# Swaps in an antibody Fv against a Natronomonas acetyltransferase

The target, a GNAT family acetyltransferase from Natronomonas: MDEIASPPVEEPTPPEDVSLRVATTRDAAAIADIYRPYIESTAATFREEPLEPSDVADEIDEPTYPWFVAERDGRVIGYAHAGELRKRAAYRWATELTVYLRESAHGAGVGSALYRLLLRTLARQGFVSAYGVVTLPNQSSVALHESLGFERNATFPAVGYKLGGWHDVAWYERQLRERPPEPSEPTPFEDCRSTPWLSALLGRDG

The starting Fv, with VH and VL each numbered sequentially: VH: EVQLVESGGGLVQPGGSLRLSCAASGFTISLYKMHWVRQSPGKGLEWVARILAADGYPRYADSVKGRFTISADTSKNTAYLQMNSLRAEDTAIYYCSRRLPGPGSILGYWGQGTLVTVSS VL: DIQMTQSPILLSASVGDRVTITCRASQDIWSYLAWYQQRTNGSPRLLIYSASTLQSGVPSRFSGSRSGTDFTLTISSLQPEDEADYYCQQGYKSILTFGAGTKVEIK

In silico complex, binder last:
Amino acid sequence: MDEIASPPVEEPTPPEDVSLRVATTRDAAAIADIYRPYIESTAATFREEPLEPSDVADEIDEPTYPWFVAERDGRVIGYAHAGELRKRAAYRWATELTVYLRESAHGAGVGSALYRLLLRTLARQGFVSAYGVVTLPNQSSVALHESLGFERNATFPAVGYKLGGWHDVAWYERQLRERPPEPSEPTPFEDCRSTPWLSALLGRDG
Amino acid sequence: EVQLVESGGGLVQPGGSLRLSCAASGFTISLYKMHWVRQSPGKGLEWVARILAADGYPRYADSVKGRFTISADTSKNTAYLQMNSLRAEDTAIYYCSRRLPGPGSILGYWGQGTLVTVSS
Amino acid sequence: DIQMTQSPILLSASVGDRVTITCRASQDIWSYLAWYQQRTNGSPRLLIYSASTLQSGVPSRFSGSRSGTDFTLTISSLQPEDEADYYCQQGYKSILTFGAGTKVEIK
């Protein structure tokens, strides 16, 4: 796999007591547990339907996009993944990013480490842009995106209704690499799992 | 080199059970996704189920979900398809297949197939 | 599930003819499409993967191409041993799907 010059994204640097790894379907219950309070008690996601561990496992099992978890003391404390931005074929090189952490993991750089891992992985897969879709207000998410070089491209005022109120949504964009004149299709994440470059990003010998 | 040998097919009554085996040689099944694909008489290919042996996580076609169970025994290098509550429409040749490394889910290696006949 | 619409169902042609089989995906599947041949009483055999990459040992008269969600298998000069059923298969999602198949007969 040829690496096209990427925008400068720093290597993931988790706190010393946190390790990053590729998610497996065995992480599905922990991931569902992390996400559930955001569904039930916040507008950080507009999802309202309960998320079953089997639904998460099915998504992790899909071959195209990366899923990563952060662990502390053998416990999953956060996760991040990418997904398709839109179904139409012209959008193949753009992705939407998701990160959620347990409450106890906030404010320690775990989210930044997961996002850096995600951005560097997506660039190596051949994606050209990443998007964060942030329900406002959310100062911590805004700060996370801005610190990682995302730019706010749009704000959709009062576009979503949840928890008895209307919410603005901001769209953040990060270019992952220079756009080639004739792009190759991105490499699916399944084909990246055993590569030396991914092992190095995870802090392992590759 | 890579070989897949299906066995366990036969005649079974509706509502009965049967267990198919796929013995693999030339590779370690725990490193690959293993698939079952069936073909009813005079009909096309239908994907049935898949397992990644290391994870133990299965996926199933809607037509068999709840009735069939795919599994793997890495110590025997063998994948299995447990078929319960069999119906006439399950009559088919059942093929075992292994994914080819590369982009997407490509079924590069196929066994000879084993016939399952569900008939009273 | 991703539907794969394959046509024609039956194709009758003479030795030496150029034949074309088409397959349309119900959504974008990138280039993650494979073509299989199955001769009478045989197991399926991989011909082409990644839409256009010829599998080792497959004769060069076989080729594959893609335009958007439309995929084509071409046999440039039909041979008697090419009489078989042909299937497309998407490998983009974990739930795999095949086209309904095309029977190729020699006149």

All structures were modelled, and their binding effects predicted rather than measured.

Trial 1. Relative to the starting design, swapping VH lysine 33 to aspartate and VH arginine 59 to tyrosine greatly weakened the predicted association. Lys33 had formed a salt bridge with target Glu190, and Arg59 had paired with target Asp58, Asp61 and Glu62. The variant could not be placed reliably, but reversing one positive charge and removing another probably suited this acidic surface poorly. The starting design remained the template.

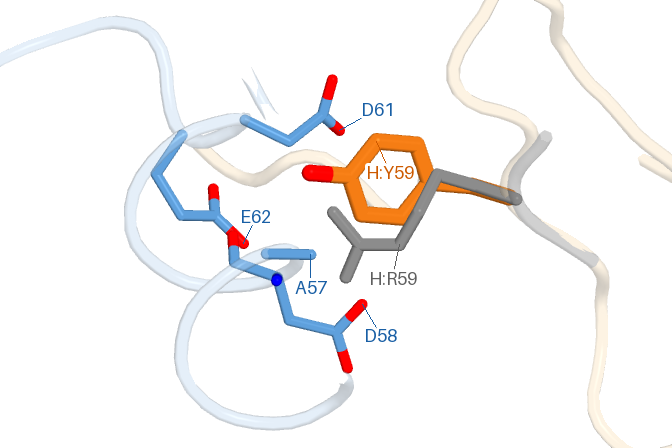
VH arginine 59 to tyrosine, overlaid on the earlier pose near target Asp58, Asp61 and Glu62, with the old side chain gray, the new one orange and target residues blue. Each close-up shows one of several predicted models, with close polar atoms joined by dashes; the description keeps to bonds found in a majority of the models.

Trial 2. I'd call VH serine 105 to glutamine with VL tyrosine 92 to arginine a big winner for predicted binding. Ser105, in CDR-H3, had no stable contact, whereas the longer glutamine lay against target Pro63 and hydrogen-bonded to Glu190. In CDR-L3, Tyr92 had only grazed target Pro63 and Thr64, while the arginine hydrogen-bonded to Thr64 and formed a salt bridge with Glu84. VH Gly102 also gained a backbone hydrogen bond to target Asp191, though VL Asp28 lost its salt bridge to the target's Arg92. Both swaps plausibly helped by reaching unused polar partners, and the pair became the template.

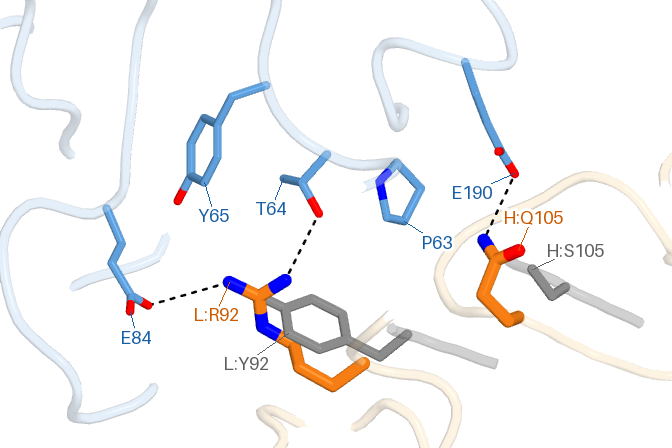
VL tyrosine 92 to arginine and VH serine 105 to glutamine, with target Pro63, Thr64, Glu84 and Glu190.

Trial 3. Bearing VH arginine 99 to glutamine and VL serine 94 to isoleucine, the binder was predicted to bind much less strongly than the template. Arg99 had bridged Glu190 and Asp191 on a target helix, and Ser94 had hydrogen-bonded to target Asp61 and Glu62. No trustworthy pose emerged. Glutamine lacks the charge and isoleucine the hydroxyl, so either swap could have been responsible, and neither was kept.

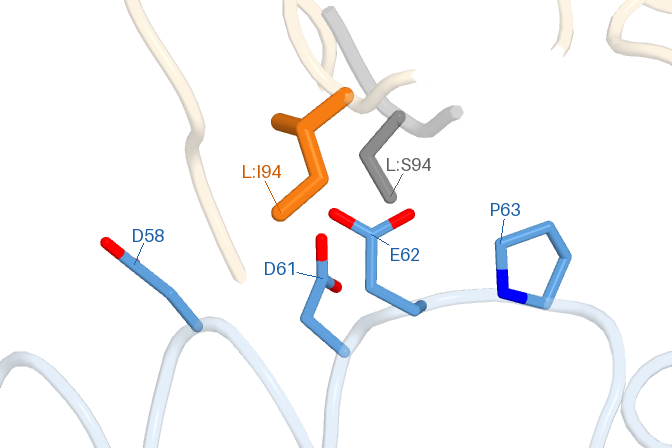
VL serine 94 to isoleucine, overlaid on the earlier pose beside target Asp61, Glu62 and Pro63.

Trial 4. The likely effect of VH alanine 54 to serine, aspartate 55 to glutamate and arginine 99 to glutamine was much weaker computed binding. Ser54 gained a backbone hydrogen bond to target Arg26, while Glu55, like the aspartate before it, sat near the similarly charged target Asp61. Gln99 held neither of the arginine's acidic partners. The pose shifted, and VH Lys33 lost its salt bridge to target Glu190. I suspected the missing charge at 99, shared with trial 3, though it was not tested alone. The template stood.

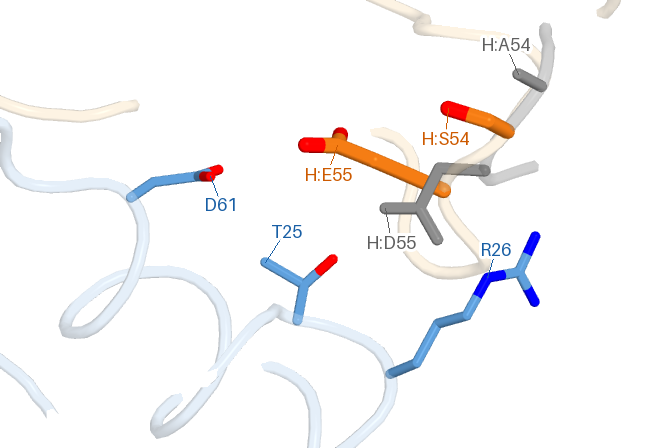
VH aspartate 55 to glutamate and alanine 54 to serine near target Thr25, Arg26 and Asp61, with the old binder overlaid on the new pose.

Trial 5. Relative to the template, VH arginine 50 to asparagine, arginine 59 to glycine and proline 103 to leucine sharply weakened the modelled association. Both arginines had formed salt bridges with target Asp61, and Pro103 had rested against target Glu185. With no reliable pose, I could only infer that removing positive charge opposite that acidic helix was costly, as in trial 1. Losing the proline may also have loosened CDR-H3. All three swaps were dropped.

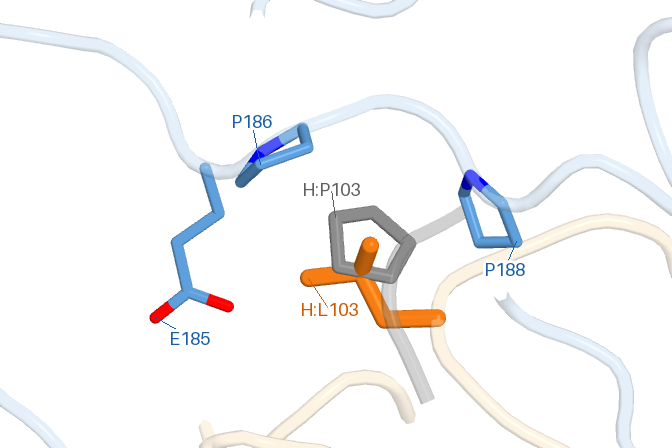
VH proline 103 to leucine, with target Glu185, Pro186 and Pro188.

Trial 6. I'd call VH aspartate 55 to threonine, VL aspartate 28 to phenylalanine and VL tryptophan 30 to arginine, taken together, a heavy loser for predicted binding. Asp55 had offered only a possible repulsion with target Asp61. In CDR-L1, however, Asp28 had hydrogen-bonded to the backbone of target Ala89, and Trp30 had covered target Thr64, Ala89 and Arg92. The variant's pose was uncertain, but an arginine replacing that broad ring would have faced a locally basic patch, which may explain the loss. The template was unchanged.

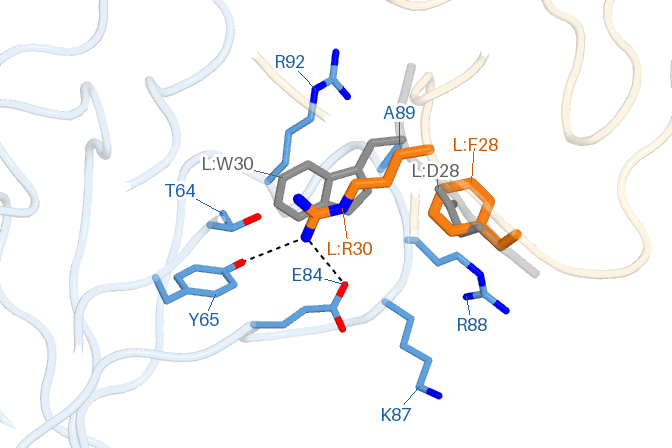
VL tryptophan 30 to arginine and aspartate 28 to phenylalanine, with target Thr64, Arg88, Ala89 and Arg92.

Trial 7. With VH tyrosine 57 to phenylalanine, VH arginine 99 to valine and VL serine 31 to tyrosine, the binder was expected to bind far less strongly. Tyr57 had lain across target Thr25, Ala57 and Asp61 and hydrogen-bonded to Asp58, a bond phenylalanine's side chain cannot make. Ser31 had hydrogen-bonded to target Glu185, and valine could not replace the salt bridges of Arg99. No dependable pose was found, so the causes stayed entangled, and the variant was discarded.

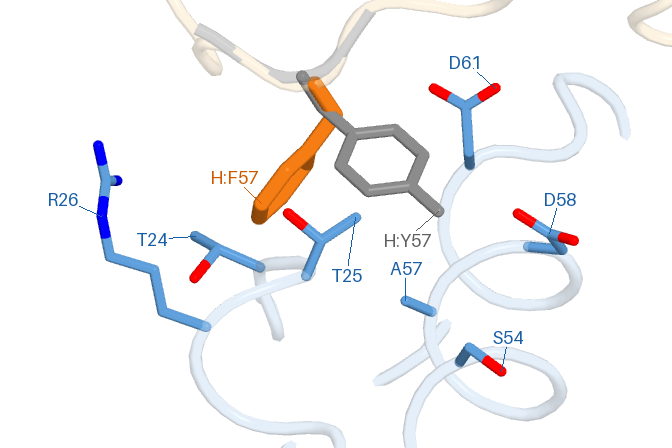
VH tyrosine 57 to phenylalanine, overlaid on the earlier pose among target Thr25, Ala57, Asp58 and Asp61.

Trial 8. The likely effect of VL tyrosine 32 to arginine and VL serine 94 to valine was a large drop in predicted binding. Arg32 traded the tyrosine's packing and hydrogen bond with target Glu185 for a salt bridge. Val94 only brushed target Asp61, giving up the serine's hydrogen bonds, and VH Arg59 lost its pairing with target Glu62. As in trial 3, a branched hydrophobe seemed ill suited to position 94, and the new salt bridge did not rescue the design. The template stayed.

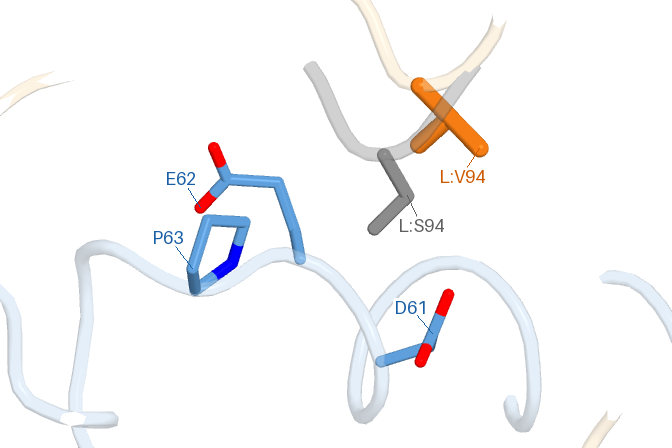
VL serine 94 to valine, with target Asp61, Glu62 and Pro63.

Trial 9. Relative to the template, VH aspartate 55 to glutamate, glycine 56 to aspartate and glycine 104 to serine strengthened the predicted association. Where Asp55 had sat near target Asp61, Glu55 packed against target Thr24 and Thr25, hydrogen-bonded to Thr25 and formed a salt bridge with Arg193. Of the former glycines, neither previously in steady contact, Asp56 just grazed target Arg26 and Ser104 found no partner. Glutamate's extra reach was a tempting explanation, but it had not made these contacts in trial 4, so its value probably depended on the surrounding residues and pose. This variant became the template.

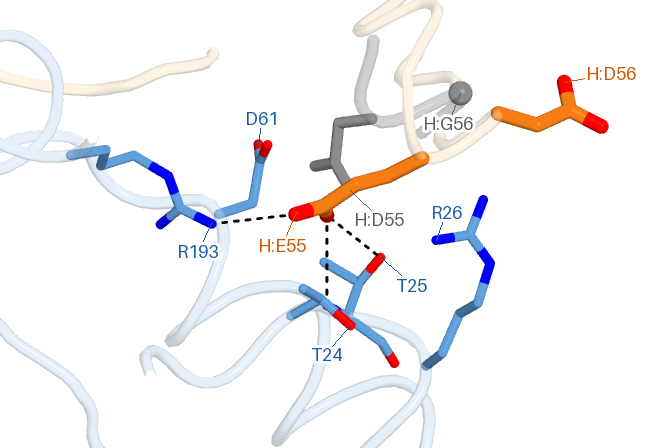
VH aspartate 55 to glutamate and glycine 56 to aspartate, with target Thr24, Thr25, Arg26, Asp61 and Arg193.

Trial 10. I'd call the combination of VH proline 103 to threonine, VL tyrosine 32 to methionine and VL arginine 92 to lysine a loser for modelled binding. Thr103 gave up the proline's packing on target Glu185, and Met32 exchanged the tyrosine's hold on that residue for contact with target Pro63 and Pro188. Lys92 kept the charge but lost the bonds to target Thr64 and Glu84, suggesting that arginine's length and forked tip mattered there. The swaps were not retained.

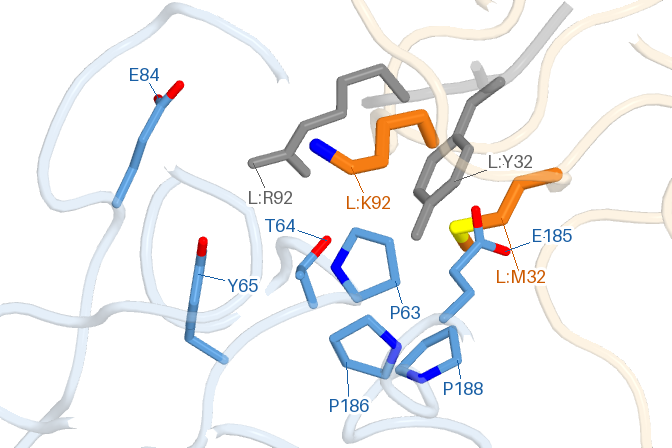
VL arginine 92 to lysine and tyrosine 32 to methionine, with target Pro63, Thr64, Glu84, Glu185 and Pro188.

Trial 11. Carrying VH serine 30 to asparagine and VH alanine 54 to serine, the binder was predicted to bind about as strongly as the template. Position 30 made no lasting contact in either form. Position 54 hydrogen-bonded to target Arg26 through its own backbone, which presumably made the small side-chain change immaterial. The template was kept.

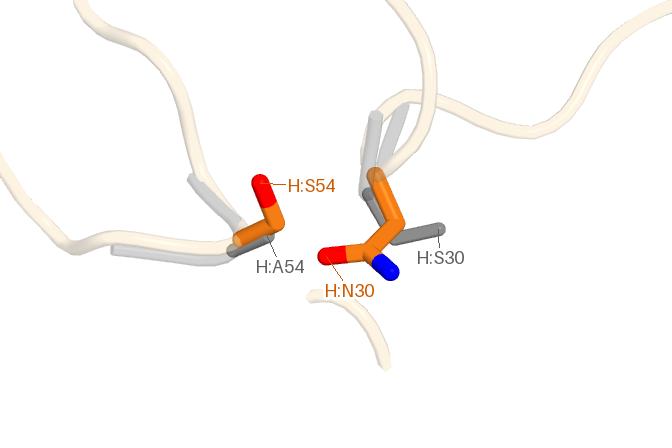
VH alanine 54 to serine and serine 30 to asparagine, with no target residue near enough to be drawn.

Trial 12. The likely effect of VH alanine 54 to serine with VH glycine 108 to valine was neither stronger nor weaker computed binding. Ser54 again preserved the backbone bond to target Arg26, and position 108 had no steady contact before or after. VH Lys33 gained a salt bridge to target Asp61 while VH Gln105 lost its hydrogen bond to target Glu190, changes that may have offset each other. Neither swap was adopted.

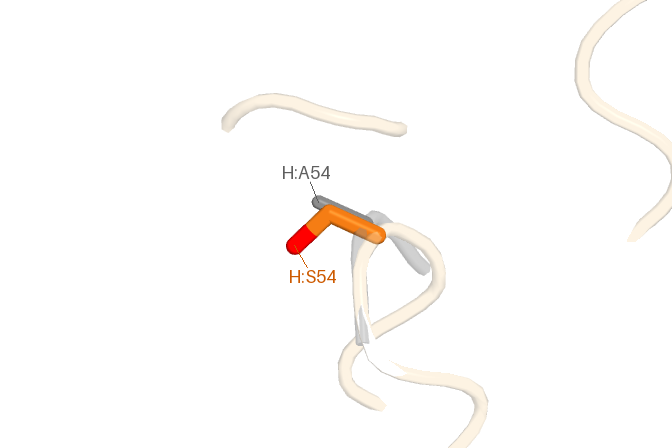
VH alanine 54 to serine, with no target residue within drawing range.

Trial 13. Relative to the template, VH proline 103 to threonine, VL tyrosine 32 to methionine and VL isoleucine 95 to proline greatly weakened the predicted association. Thr103 and Met32 again forfeited the contacts with target Glu185, and this time the methionine found no substitute. VH Arg59 also lost its salt bridge to target Asp61. Position 95 had no steady contact either way, so the contacts did not explain its role, though proline might have distorted CDR-L3. The template remained.

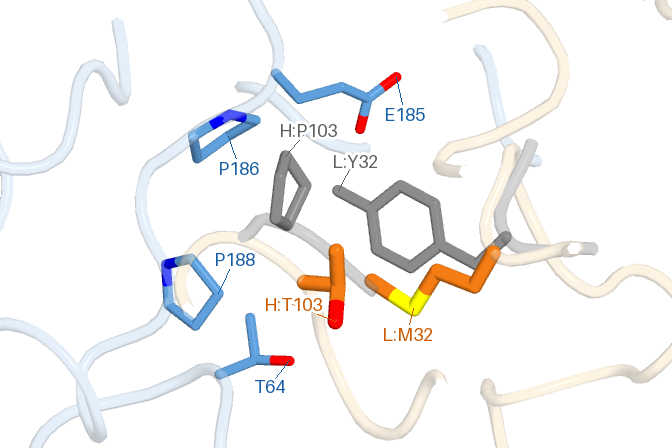
VH proline 103 to threonine and VL tyrosine 32 to methionine, with target Thr64, Glu185, Pro186 and Pro188.

Trial 14. I'd call VH glutamine 105 to glycine, VH isoleucine 106 to alanine and VL serine 31 to asparagine jointly a major loser for predicted binding. Gly105 lost the glutamine's contacts with target Pro63 and Glu190. Ile106 had no steady target contact, but trimming it may have removed support from CDR-H3. Asn31 packed against target Glu185, which the serine by then only skimmed, while VH Pro103 lost its contact there. A more flexible CDR-H3 seemed a plausible cause, and the swaps were dropped.

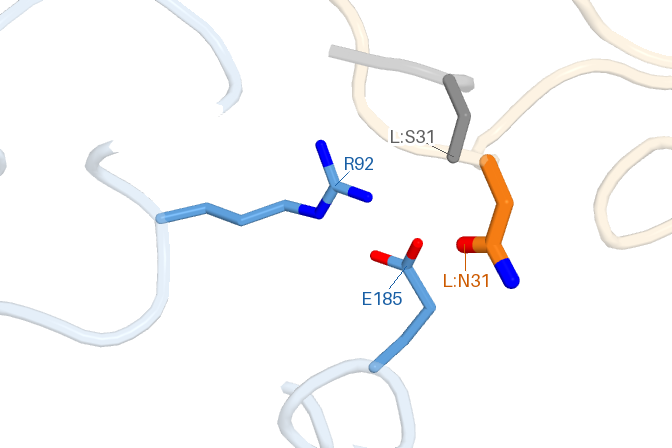
VL serine 31 to asparagine, with target Arg92 and Glu185.

The best design was that of trial 9, predicted to bind far more strongly than the start, with a confidently modelled interface. It carried VH Glu55, Asp56, Ser104 and Gln105, and VL Arg92.

Its sequence: VH: EVQLVESGGGLVQPGGSLRLSCAASGFTISLYKMHWVRQSPGKGLEWVARILAAEDYPRYADSVKGRFTISADTSKNTAYLQMNSLRAEDTAIYYCSRRLPGPSQILGYWGQGTLVTVSS VL: DIQMTQSPILLSASVGDRVTITCRASQDIWSYLAWYQQRTNGSPRLLIYSASTLQSGVPSRFSGSRSGTDFTLTISSLQPEDEADYYCQQGRKSILTFGAGTKVEIK

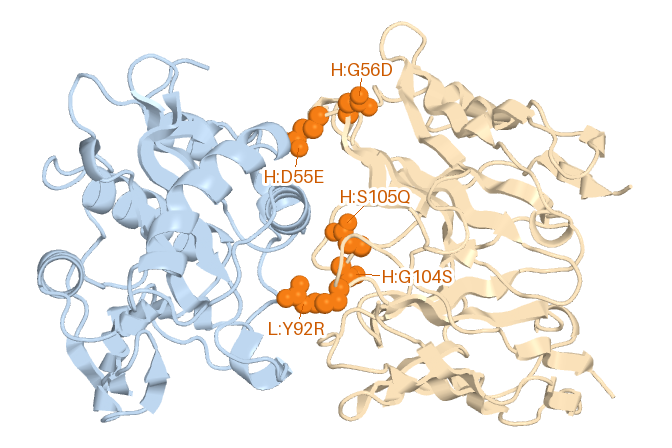
The whole final complex, with the target pale blue, the binder pale orange and the side chains that differ from the start as orange spheres.

Against this largely acidic site, the predictions favored positive side chains at VH 50 and 59, facing target Asp58 and Asp61, and at VH 33 and 99, facing target Glu190 and Asp191. They favored long polar reach from VL Arg92 to target Glu84, from VH Gln105 to target Glu190 and, in the final pose, from VH Glu55 to target Thr25 and Arg193. The best design also kept a small hydroxyl side chain at VL 94, tyrosines that both packed and hydrogen-bonded at VH 57 and VL 32, VH Pro103 against target Glu185, and VL Asp28 and Trp30 by the target's basic patch.

Small changes at VH 30, 54 and 108 were tolerated. The predictions argued against stripping the positive charges, putting hydrophobes at VL 94, trimming CDR-H3 side chains, or assuming that any added arginine would help. Since every trial combined swaps, each of these preferences remained an inference.